A tryptophan sits on a loop beside the strands that form much of this binding site, in company with methionine, phenylalanine and a scattering of charged side chains. The target is a bacterial glyoxalase/fosfomycin resistance/dioxygenase domain-containing protein, and the binder is an 81-residue miniprotein that meets it mainly with its second and third helices. Every structure and outcome here comes from computer prediction, with nothing measured at the bench.

The target sequence: MIQFIHHVAIIVSSEETVEFYRKLGFQETFRKTRAYDTIVLMSGHGFELEMFIDSNHPKKEKPEPLGLRHLALKVDNIETTAKELDIVAGEIMLDWVGKRFCFVSDPDGNSVELHE

The starting binder: GPSPYTKEELYARAQELLARIAAEIERIGDARVQLVGIADMYHSMARELAEFARELPGEEGKERLDHLVRALERALARLEQ

A model of the two together, with the target as the first chain:
């Protein structure tokens, strides 16, 4: 039976973006350089990020293409989290049921949602 | 809440702010990737939330639009810095 999320994979352009996810509380557990990319596994928040570092990939499209849109991370308080992690968060909005959320962006333009 | 504006006035204001945000995204382009990434998500989600709030009955829709307008004004101000 399906149990839980094992990992989420993301393509990034550089170590700068790996550092962004380290600030979000993910910690590197594995690294391997291949001929065309570098794989970095990062664990945090009950699951794994599988990161592929390869600057040859196209930048994010605008408007967004079909596919997975963003990763959402549960937080207790947006303002406190953004301040403690030293991340720039967008303005807070209310979701469909009135709960607070905002977006942050990694250096490659991949969106991450902080949701209370 | 005590907003002096009608729901339709708040909706129209939200549409105006969304148009201004879209213009700022285009002006900034790739110069500020993280800021533009945040603003793109705001533009997309705020448009859907405005439509949702417009269709909510009574004071709830108005209150949601008022909150959204305030958030959009702050988001635009950050882009204009």
């Amino acid at each position: 039976m399906i149990q839980f999320i094992h990992h989420v994979a993301i393509i990034v352009s550089s170590e700068e973006t790996v550092e962004f996810y380290r600030k979000l509380g993910f910690q590197e557990t594995f690294r391997k350089t291949r001929a065309y990319d570098t794989i970095v596994l990062m664990s945090g928040h009950g699951f794994e990020l599988e990161m592929f570092i390869d600057s040859n990939h196209p930048k994010k499209e605008k408007p967004e293409p079909l596919g997975l849109r963003h990763l959402a991370l549960k937080v207790d308080n947006i303002e406190t989290t953004a301040k403690e992690l030293d991340i720039v968060a967008g303005e807070i909005m209310l979701d469909w049921v009135g709960k607070r959320f905002c977006f942050v962006s990694d250096p490659d333009g991949n969106s991450v949602e902080l949701h209370e | 809440g005590p907003s002096p504006y009608t729901k339709e006035e708040l909706y129209a204001r939200a549409q105006e702010l969304l148009a201004r945000i879209a213009a700022e995204i285009e002006r900034i382009g790739d110069a500020r990737v993280q800021l533009v990434g945040i603003a793109d998500m705001y533009h997309s989600m705020a448009r859907e939330l405005a439509e949702f709030a417009r269709e909510l009955p009574g004071e709830e829709g108005k209150e949601r639009l008022d909150h959204l307008v305030r958030a959009l004004e702050r988001a635009l101000a950050r882009l204009e810095q």

Each round makes one edit to the working design, the best binder so far, and compares the result with it.

Q: The binder's Ser44, on helix 2, hydrogen-bonds to the target's Arg69. What happens with threonine in place of Ser44?

A: The prediction is about level, so serine stays. Threonine only grazes Arg69, while the binder's Asp30 loses its salt bridge to the target's Lys62 and its Met41 leaves the target's His70. These contacts appear to have some slack.

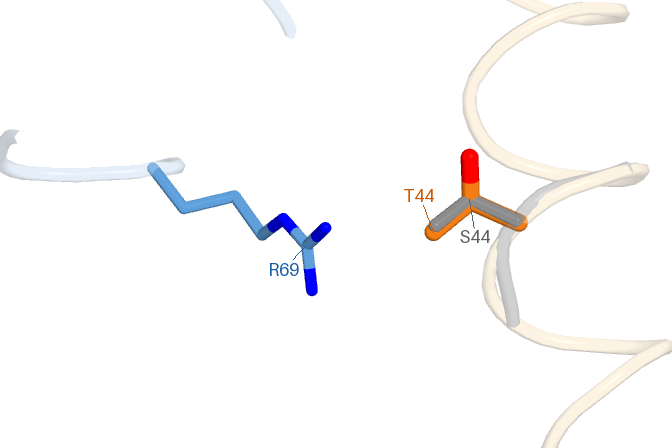
Threonine in place of Ser44 near Arg69, with the old side chain gray, the new one orange and the target blue. The close-ups each come from a single predicted structure, whose polar contacts are dashed; the description keeps to bonds found in a majority of the models.

Q: Next door, the binder's Met45 rests against the target's Phe103. How about leucine in place of Met45?

A: It comes out behind in the prediction, with no reliable binding pose. Both side chains are greasy, but the flexible methionine may fit against the ring in a way that branched leucine cannot.

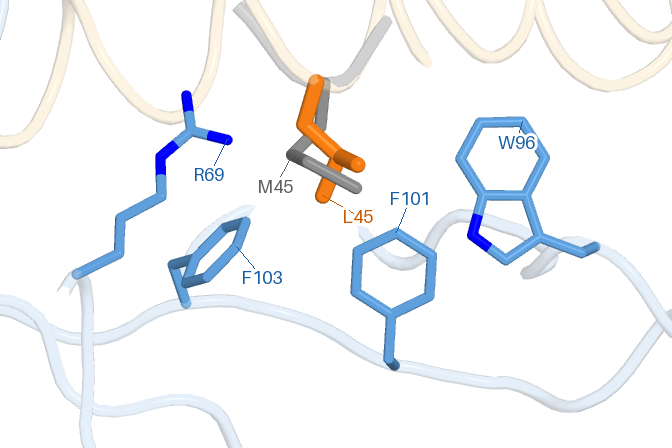
Leucine in place of Met45, overlaid on the earlier pose, with the target's Arg69, Trp96, Phe101 and Phe103.

Q: Farther along helix 2, Phe52 leans on the target's loop tryptophan, Trp96. What does leucine in place of Phe52 do?

A: The variant falls behind in the prediction, and its placement is uncertain. Leucine is shorter and may not reach far enough across the tryptophan's face.

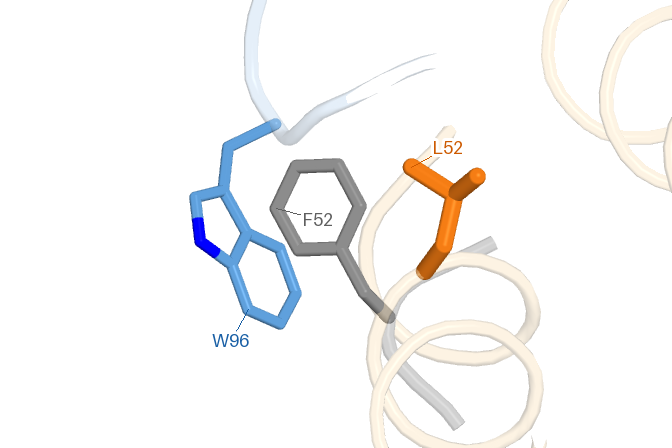
Leucine in place of Phe52, overlaid on the earlier pose, beside the target's Trp96.

Q: Ala46, also on helix 2, just brushes the target's Met93. What about phenylalanine in place of Ala46?

A: The prediction puts it behind, and no convincing complex emerges. A large ring could add hydrophobic contact, but there is probably too little room for one here.

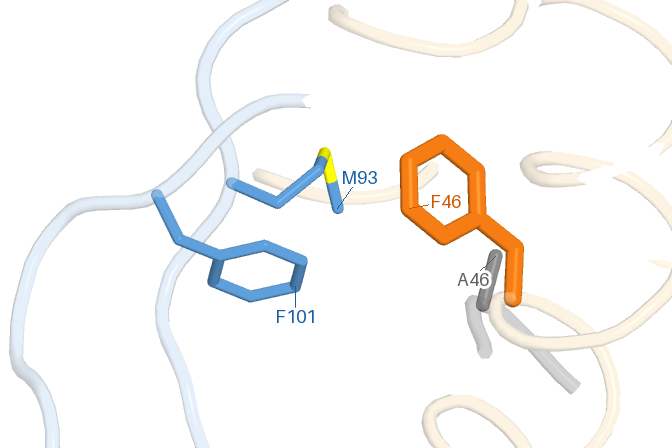
Phenylalanine in place of Ala46, with the target's Met93 and Phe101.

Q: Val36, early in helix 2, makes faint contact with the target's Lys62. How does glutamate in place of Val36 fare?

A: It comes out behind, without a dependable predicted pose. Glutamate can pair with lysine, but proximity does not guarantee a salt bridge, and the contacts leave this loss unexplained.

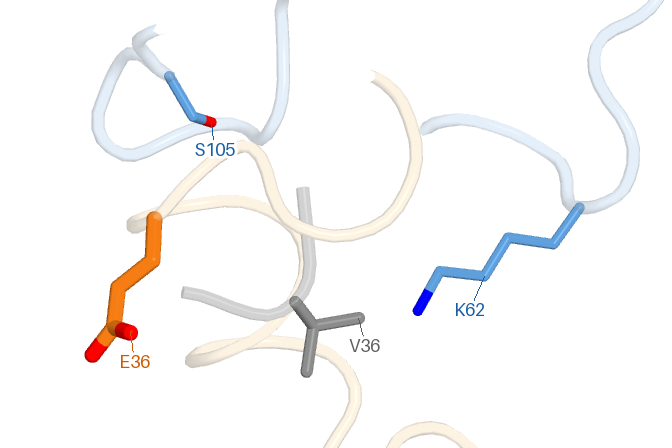
Glutamate in place of Val36, overlaid on the earlier pose, with the target's Lys62 and Ser105.

Q: On helix 3, Ala71 lightly touches the target's Glu91 and Ile92. What follows from arginine in place of Ala71?

A: This edit trails in the prediction, and the binder finds no clear position. Arginine's bulk may cost more than any attraction to Glu91 repays.

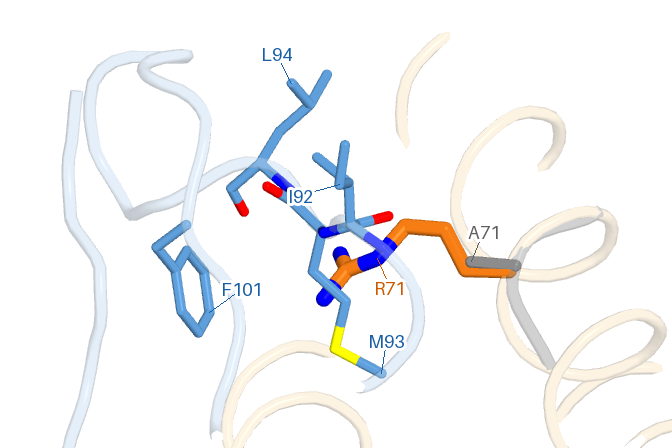
Arginine in place of Ala71, overlaid on the earlier pose, with the target's Ile92, Met93, Leu94 and Phe101.

Q: Back on helix 2, Ile38 sits against the target's Val88 and Val104. What happens with methionine in place of Ile38?

A: It comes out ahead in the prediction and becomes the working design. Met38 lies against the target's Gly90 and Phe103 instead, and the backbone of the binder's Gln34 gains a hydrogen bond to the target's Ser105. The longer, unbranched side chain plausibly lets the helix settle more comfortably.

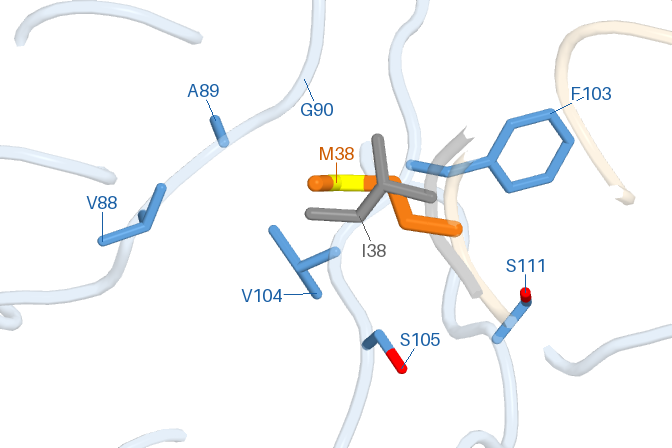
Methionine in place of Ile38, with target residues including Val88, Gly90, Phe103, Val104 and Ser105.

Q: The binder's Phe52 still lies against the target's Trp96. What about methionine in place of Phe52?

A: The prediction is essentially a tie, and phenylalanine stays. Methionine keeps the contact with Trp96. Taken with the leucine result, this suggests that hydrophobic reach matters more here than an aromatic ring.

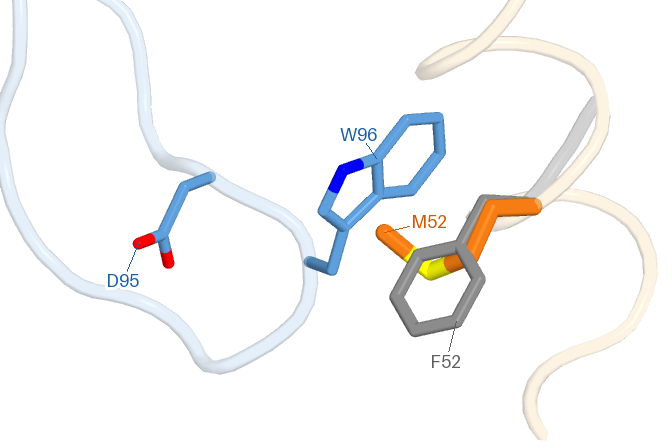
Methionine in place of Phe52, with the target's Asp95 and Trp96.

Q: Arg78, late in helix 3, lies along the target's Glu91, forms a salt bridge with it and hydrogen-bonds to the backbone of the target's Ala89. How does aspartate in place of Arg78 do?

A: It lands behind in the prediction, with no trustworthy pose. The likely cause is that a short acid cannot make that salt bridge and would repel Glu91.

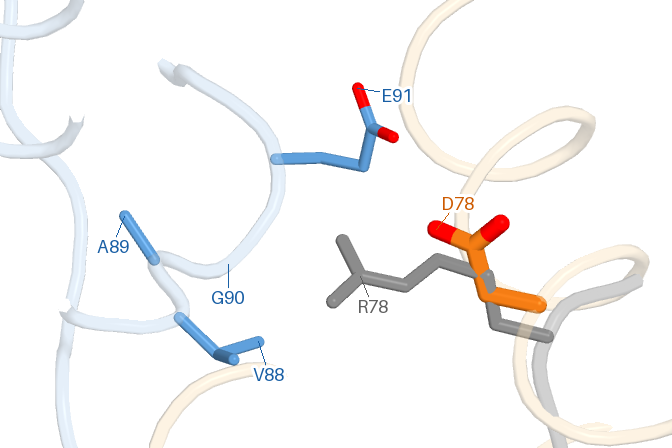
Aspartate in place of Arg78, with the target's Val88, Ala89, Gly90 and Glu91.

Q: On helix 2, Glu48 forms a salt bridge with the target's Arg69. What does alanine in place of Glu48 do?

A: The predicted result is behind the working design. Alanine merely brushes the target's Trp96, and the salt bridge is gone. Leaving Arg69 without a nearby negative charge probably accounts for the loss.

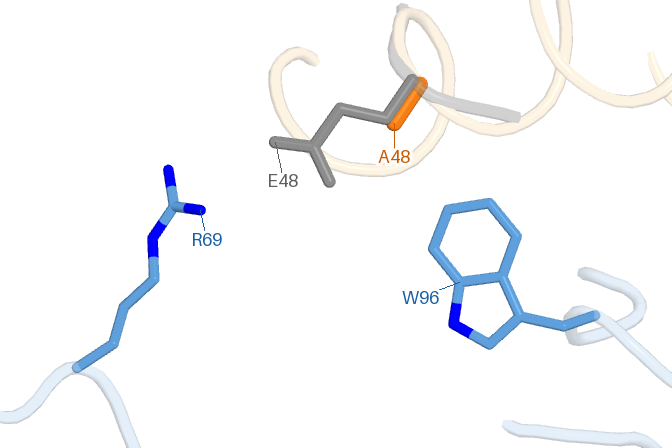
Alanine in place of Glu48, with the target's Arg69 and Trp96.

Q: With the same salt bridge as the starting point, what about aspartate in place of Glu48?

A: The two run about even in the prediction, so glutamate is kept. The shorter aspartate only grazes the target's Arg69 and Trp96, yet it avoids alanine's loss. Negative charge in the neighborhood may be enough, even without a close bridge.

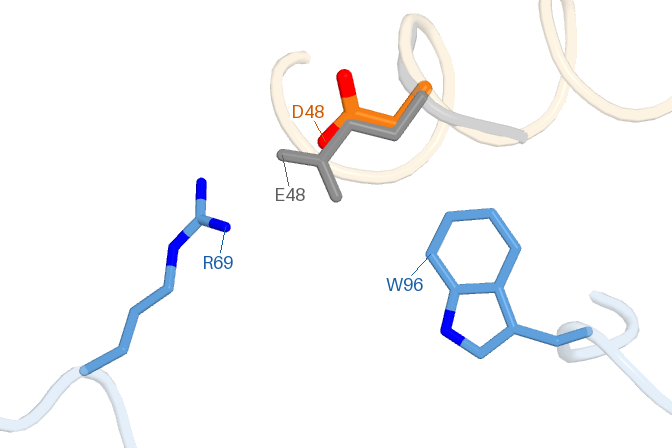
Aspartate in place of Glu48, with the target's Arg69 and Trp96.

Q: Near the start of helix 2, Val33 presses on the target's Asp108. What happens with threonine in place of Val33?

A: It comes out far behind in the prediction, with no settled pose. The two residues have nearly the same shape, so the new hydroxyl may be unwelcome, though the contacts do not explain so large a drop.

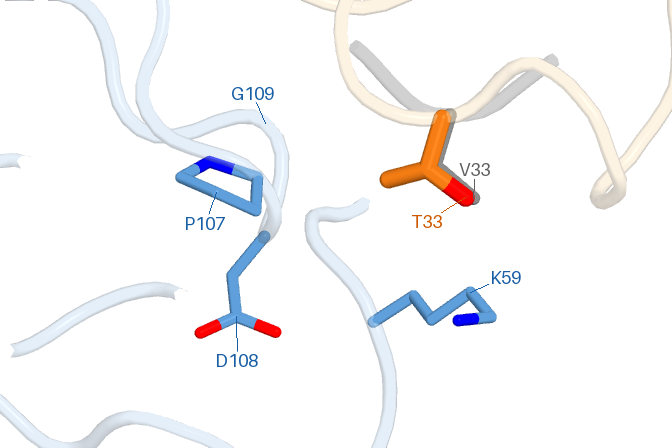
Threonine in place of Val33, with the target's Lys59, Pro107, Asp108 and Gly109.

Q: On helix 3, Arg64 hydrogen-bonds to the backbone of the target's Asp95. How about leucine in place of Arg64?

A: The prediction leaves it far behind and cannot place it with confidence. Leucine has neither arginine's reach nor a side-chain hydrogen-bond donor, so it presumably gives up a hold on this part of the target.

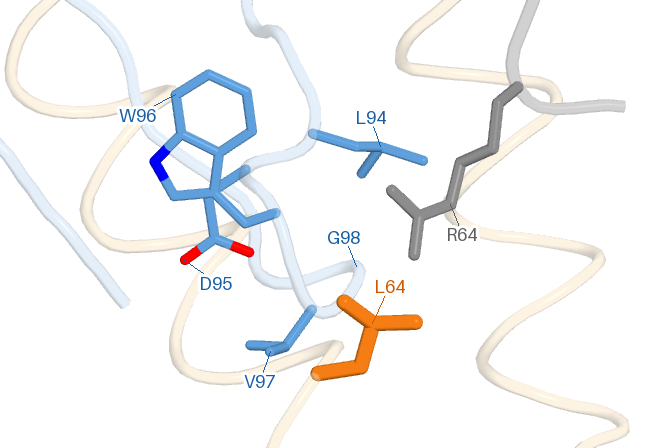
Leucine in place of Arg64, overlaid on the earlier pose, with the target's Leu94 through Gly98.

Q: Tyr42, in the middle of helix 2, covers the target's Gly90, Glu91, Met93 and Phe103 and hydrogen-bonds to the backbone of Gly90 and Glu91. What comes of arginine in place of Tyr42?

A: This variant ends up far behind, and no firm pose is predicted. A long, positively charged side chain may fit poorly here, despite the acidic Glu91 nearby.

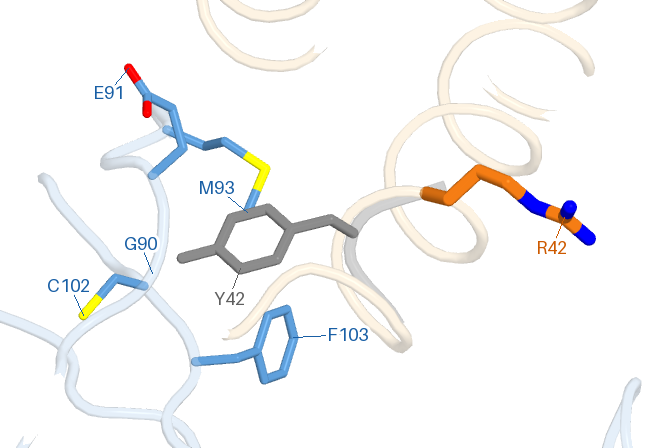
Arginine in place of Tyr42, with the target's Gly90, Glu91, Met93, Cys102 and Phe103.

Q: Leu49, on helix 2, nestles among the target's Met93, Asp95, Trp96 and Phe101. What does valine in place of Leu49 do?

A: It drops far behind in the prediction, leaving the pose in doubt. Valine is shorter and less suited to helices, and it probably leaves this largely hydrophobic hollow underfilled.

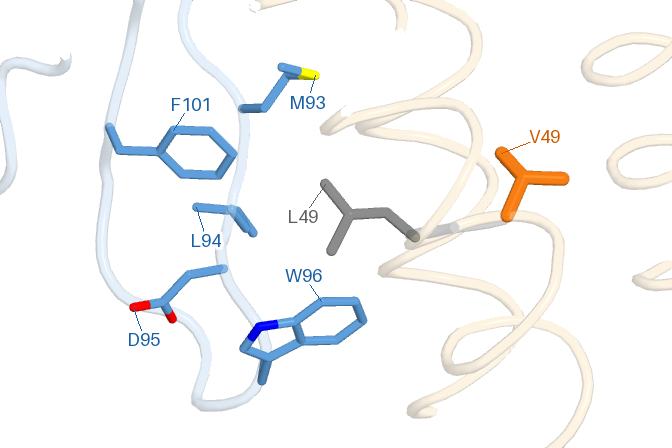
Valine in place of Leu49, overlaid on the earlier pose, with the target's Met93, Leu94, Asp95, Trp96 and Phe101.

Q: Gly29, in the loop before helix 2, has no lasting contact with the target. What about aspartate in place of Gly29?

A: The prediction puts it far behind, with no credible pose. Interface contacts offer no explanation. Glycine can adopt backbone angles that are hard for other residues, and the binder's own turn may depend on that.

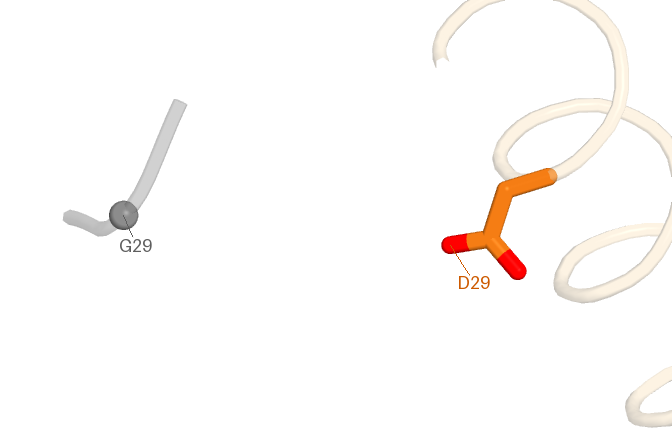
Aspartate in place of Gly29, overlaid on the earlier pose, with no target residue near enough to show.

Q: The binder's Arg64 still bonds to the backbone of the target's Asp95. How does glutamine in place of Arg64 fare?

A: It comes out behind in the prediction, though by less than leucine. Glutamine skims the target's Leu94, Asp95, Trp96 and Gly98 without making the hydrogen bond. Polarity seems to help, but arginine's length or charge apparently matters too.

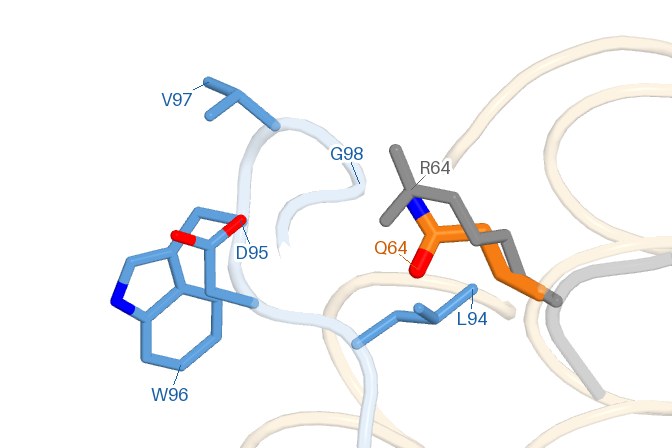
Glutamine in place of Arg64, with the target's Leu94 through Gly98.

Q: Returning to the binder's Val33 and its contact with the target's Asp108, what happens with proline in place of Val33?

A: It comes out far ahead in the prediction and joins Met38 in the working design. Proline only brushes the target's Pro107, Asp108 and Gly109, while the binder's Met38 gains contact with the target's Val104 and Ser105. Proline is nonpolar, unlike threonine, and often suits a helix's first turn, so it may help by shaping the binder's backbone.

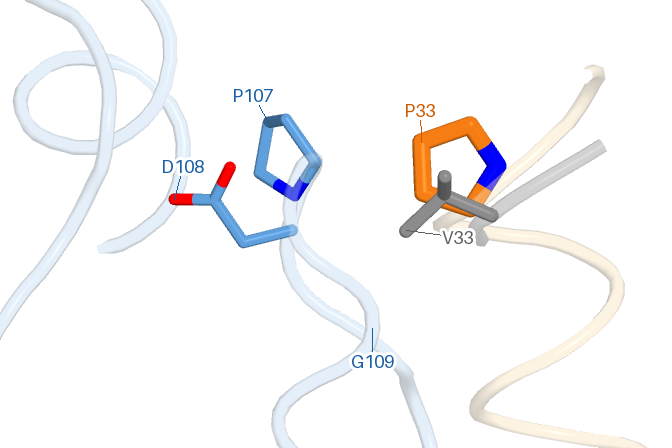
Proline in place of Val33, with the target's Pro107, Asp108 and Gly109.

Q: The binder's Tyr42 now rests on the target's Gly90, Glu91, Met93 and Phe103, with hydrogen bonds to the backbone of Glu91 and Phe103. What about glutamate in place of Tyr42?

A: The prediction moves it far ahead, and it becomes the working design. Glu42 hydrogen-bonds to the backbone of Glu91 and lies against Met93. The backbone of the binder's Gly37 gains a hydrogen bond to the target's Ser111, Met38 shifts from Val104 and Ser105 to Gly90 and Phe103, and the binder's Arg78 loses its bond to the target's Ala89.

Glutamate is smaller than tyrosine or arginine and can accept a hydrogen bond from a backbone NH, which may let the helix seat better. Simple charge pairing with Glu91 would have favored arginine, so local fit is the likelier explanation.

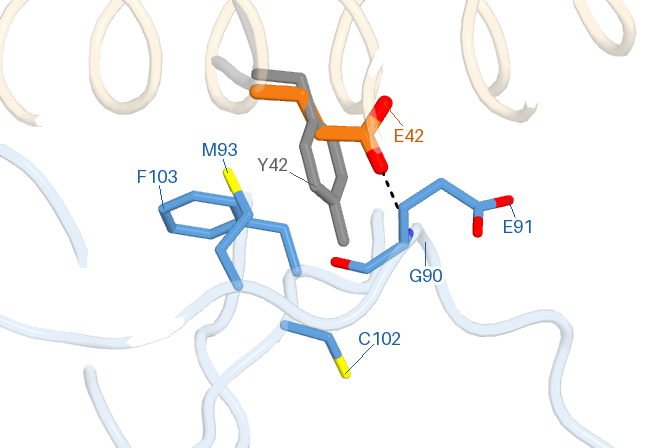
Glutamate in place of Tyr42, with the target's Gly90, Glu91, Met93, Cys102 and Phe103.

The best design overall carries Pro33, Met38 and Glu42. It comes out far ahead of the starting binder in the prediction, and its modelled interface is a confident one.

The final sequence: GPSPYTKEELYARAQELLARIAAEIERIGDARPQLVGMADMEHSMARELAEFARELPGEEGKERLDHLVRALERALARLEQ

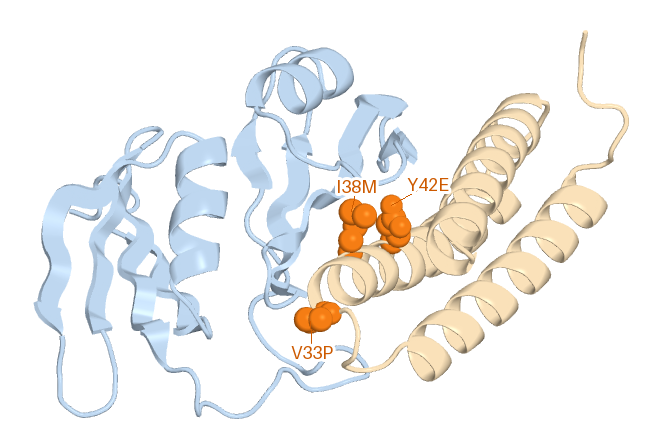
The final complex, with the target pale blue, the binder pale orange and the side chains that differ from the start as orange spheres.

For this target, the predictions favor a hydrophobic stripe along helix 2. That means flexible methionines at binder positions 38 and 45 against the target's Phe103, leucine at 49 among Met93, Trp96 and Phe101, and phenylalanine or methionine at 52 against Trp96. The binder's Gln34, Gly37, Met41, His67, Leu68 and Arg74 also contribute contacts, but no round tests them.

Around that stripe, the predictions favor well-placed polar groups: glutamate at 42 and arginine at 64 to bond with the target's backbone, an acid at 48 near its Arg69, and arginine at 78 to pair with its Glu91. Position 44 takes serine or threonine. Where helix 2 begins, Gly29 and Pro33 are preferred, probably for the shape they give the binder.

The predictions disfavor shorter or branched replacements at 45, 49 and 52, bulky residues at the alanines 46 and 71, threonine at 33, and acids at 29 and 78. They also warn against adding a charge just because an opposite one is nearby, since glutamate at 36 and arginine at 42 and 71 all come out behind.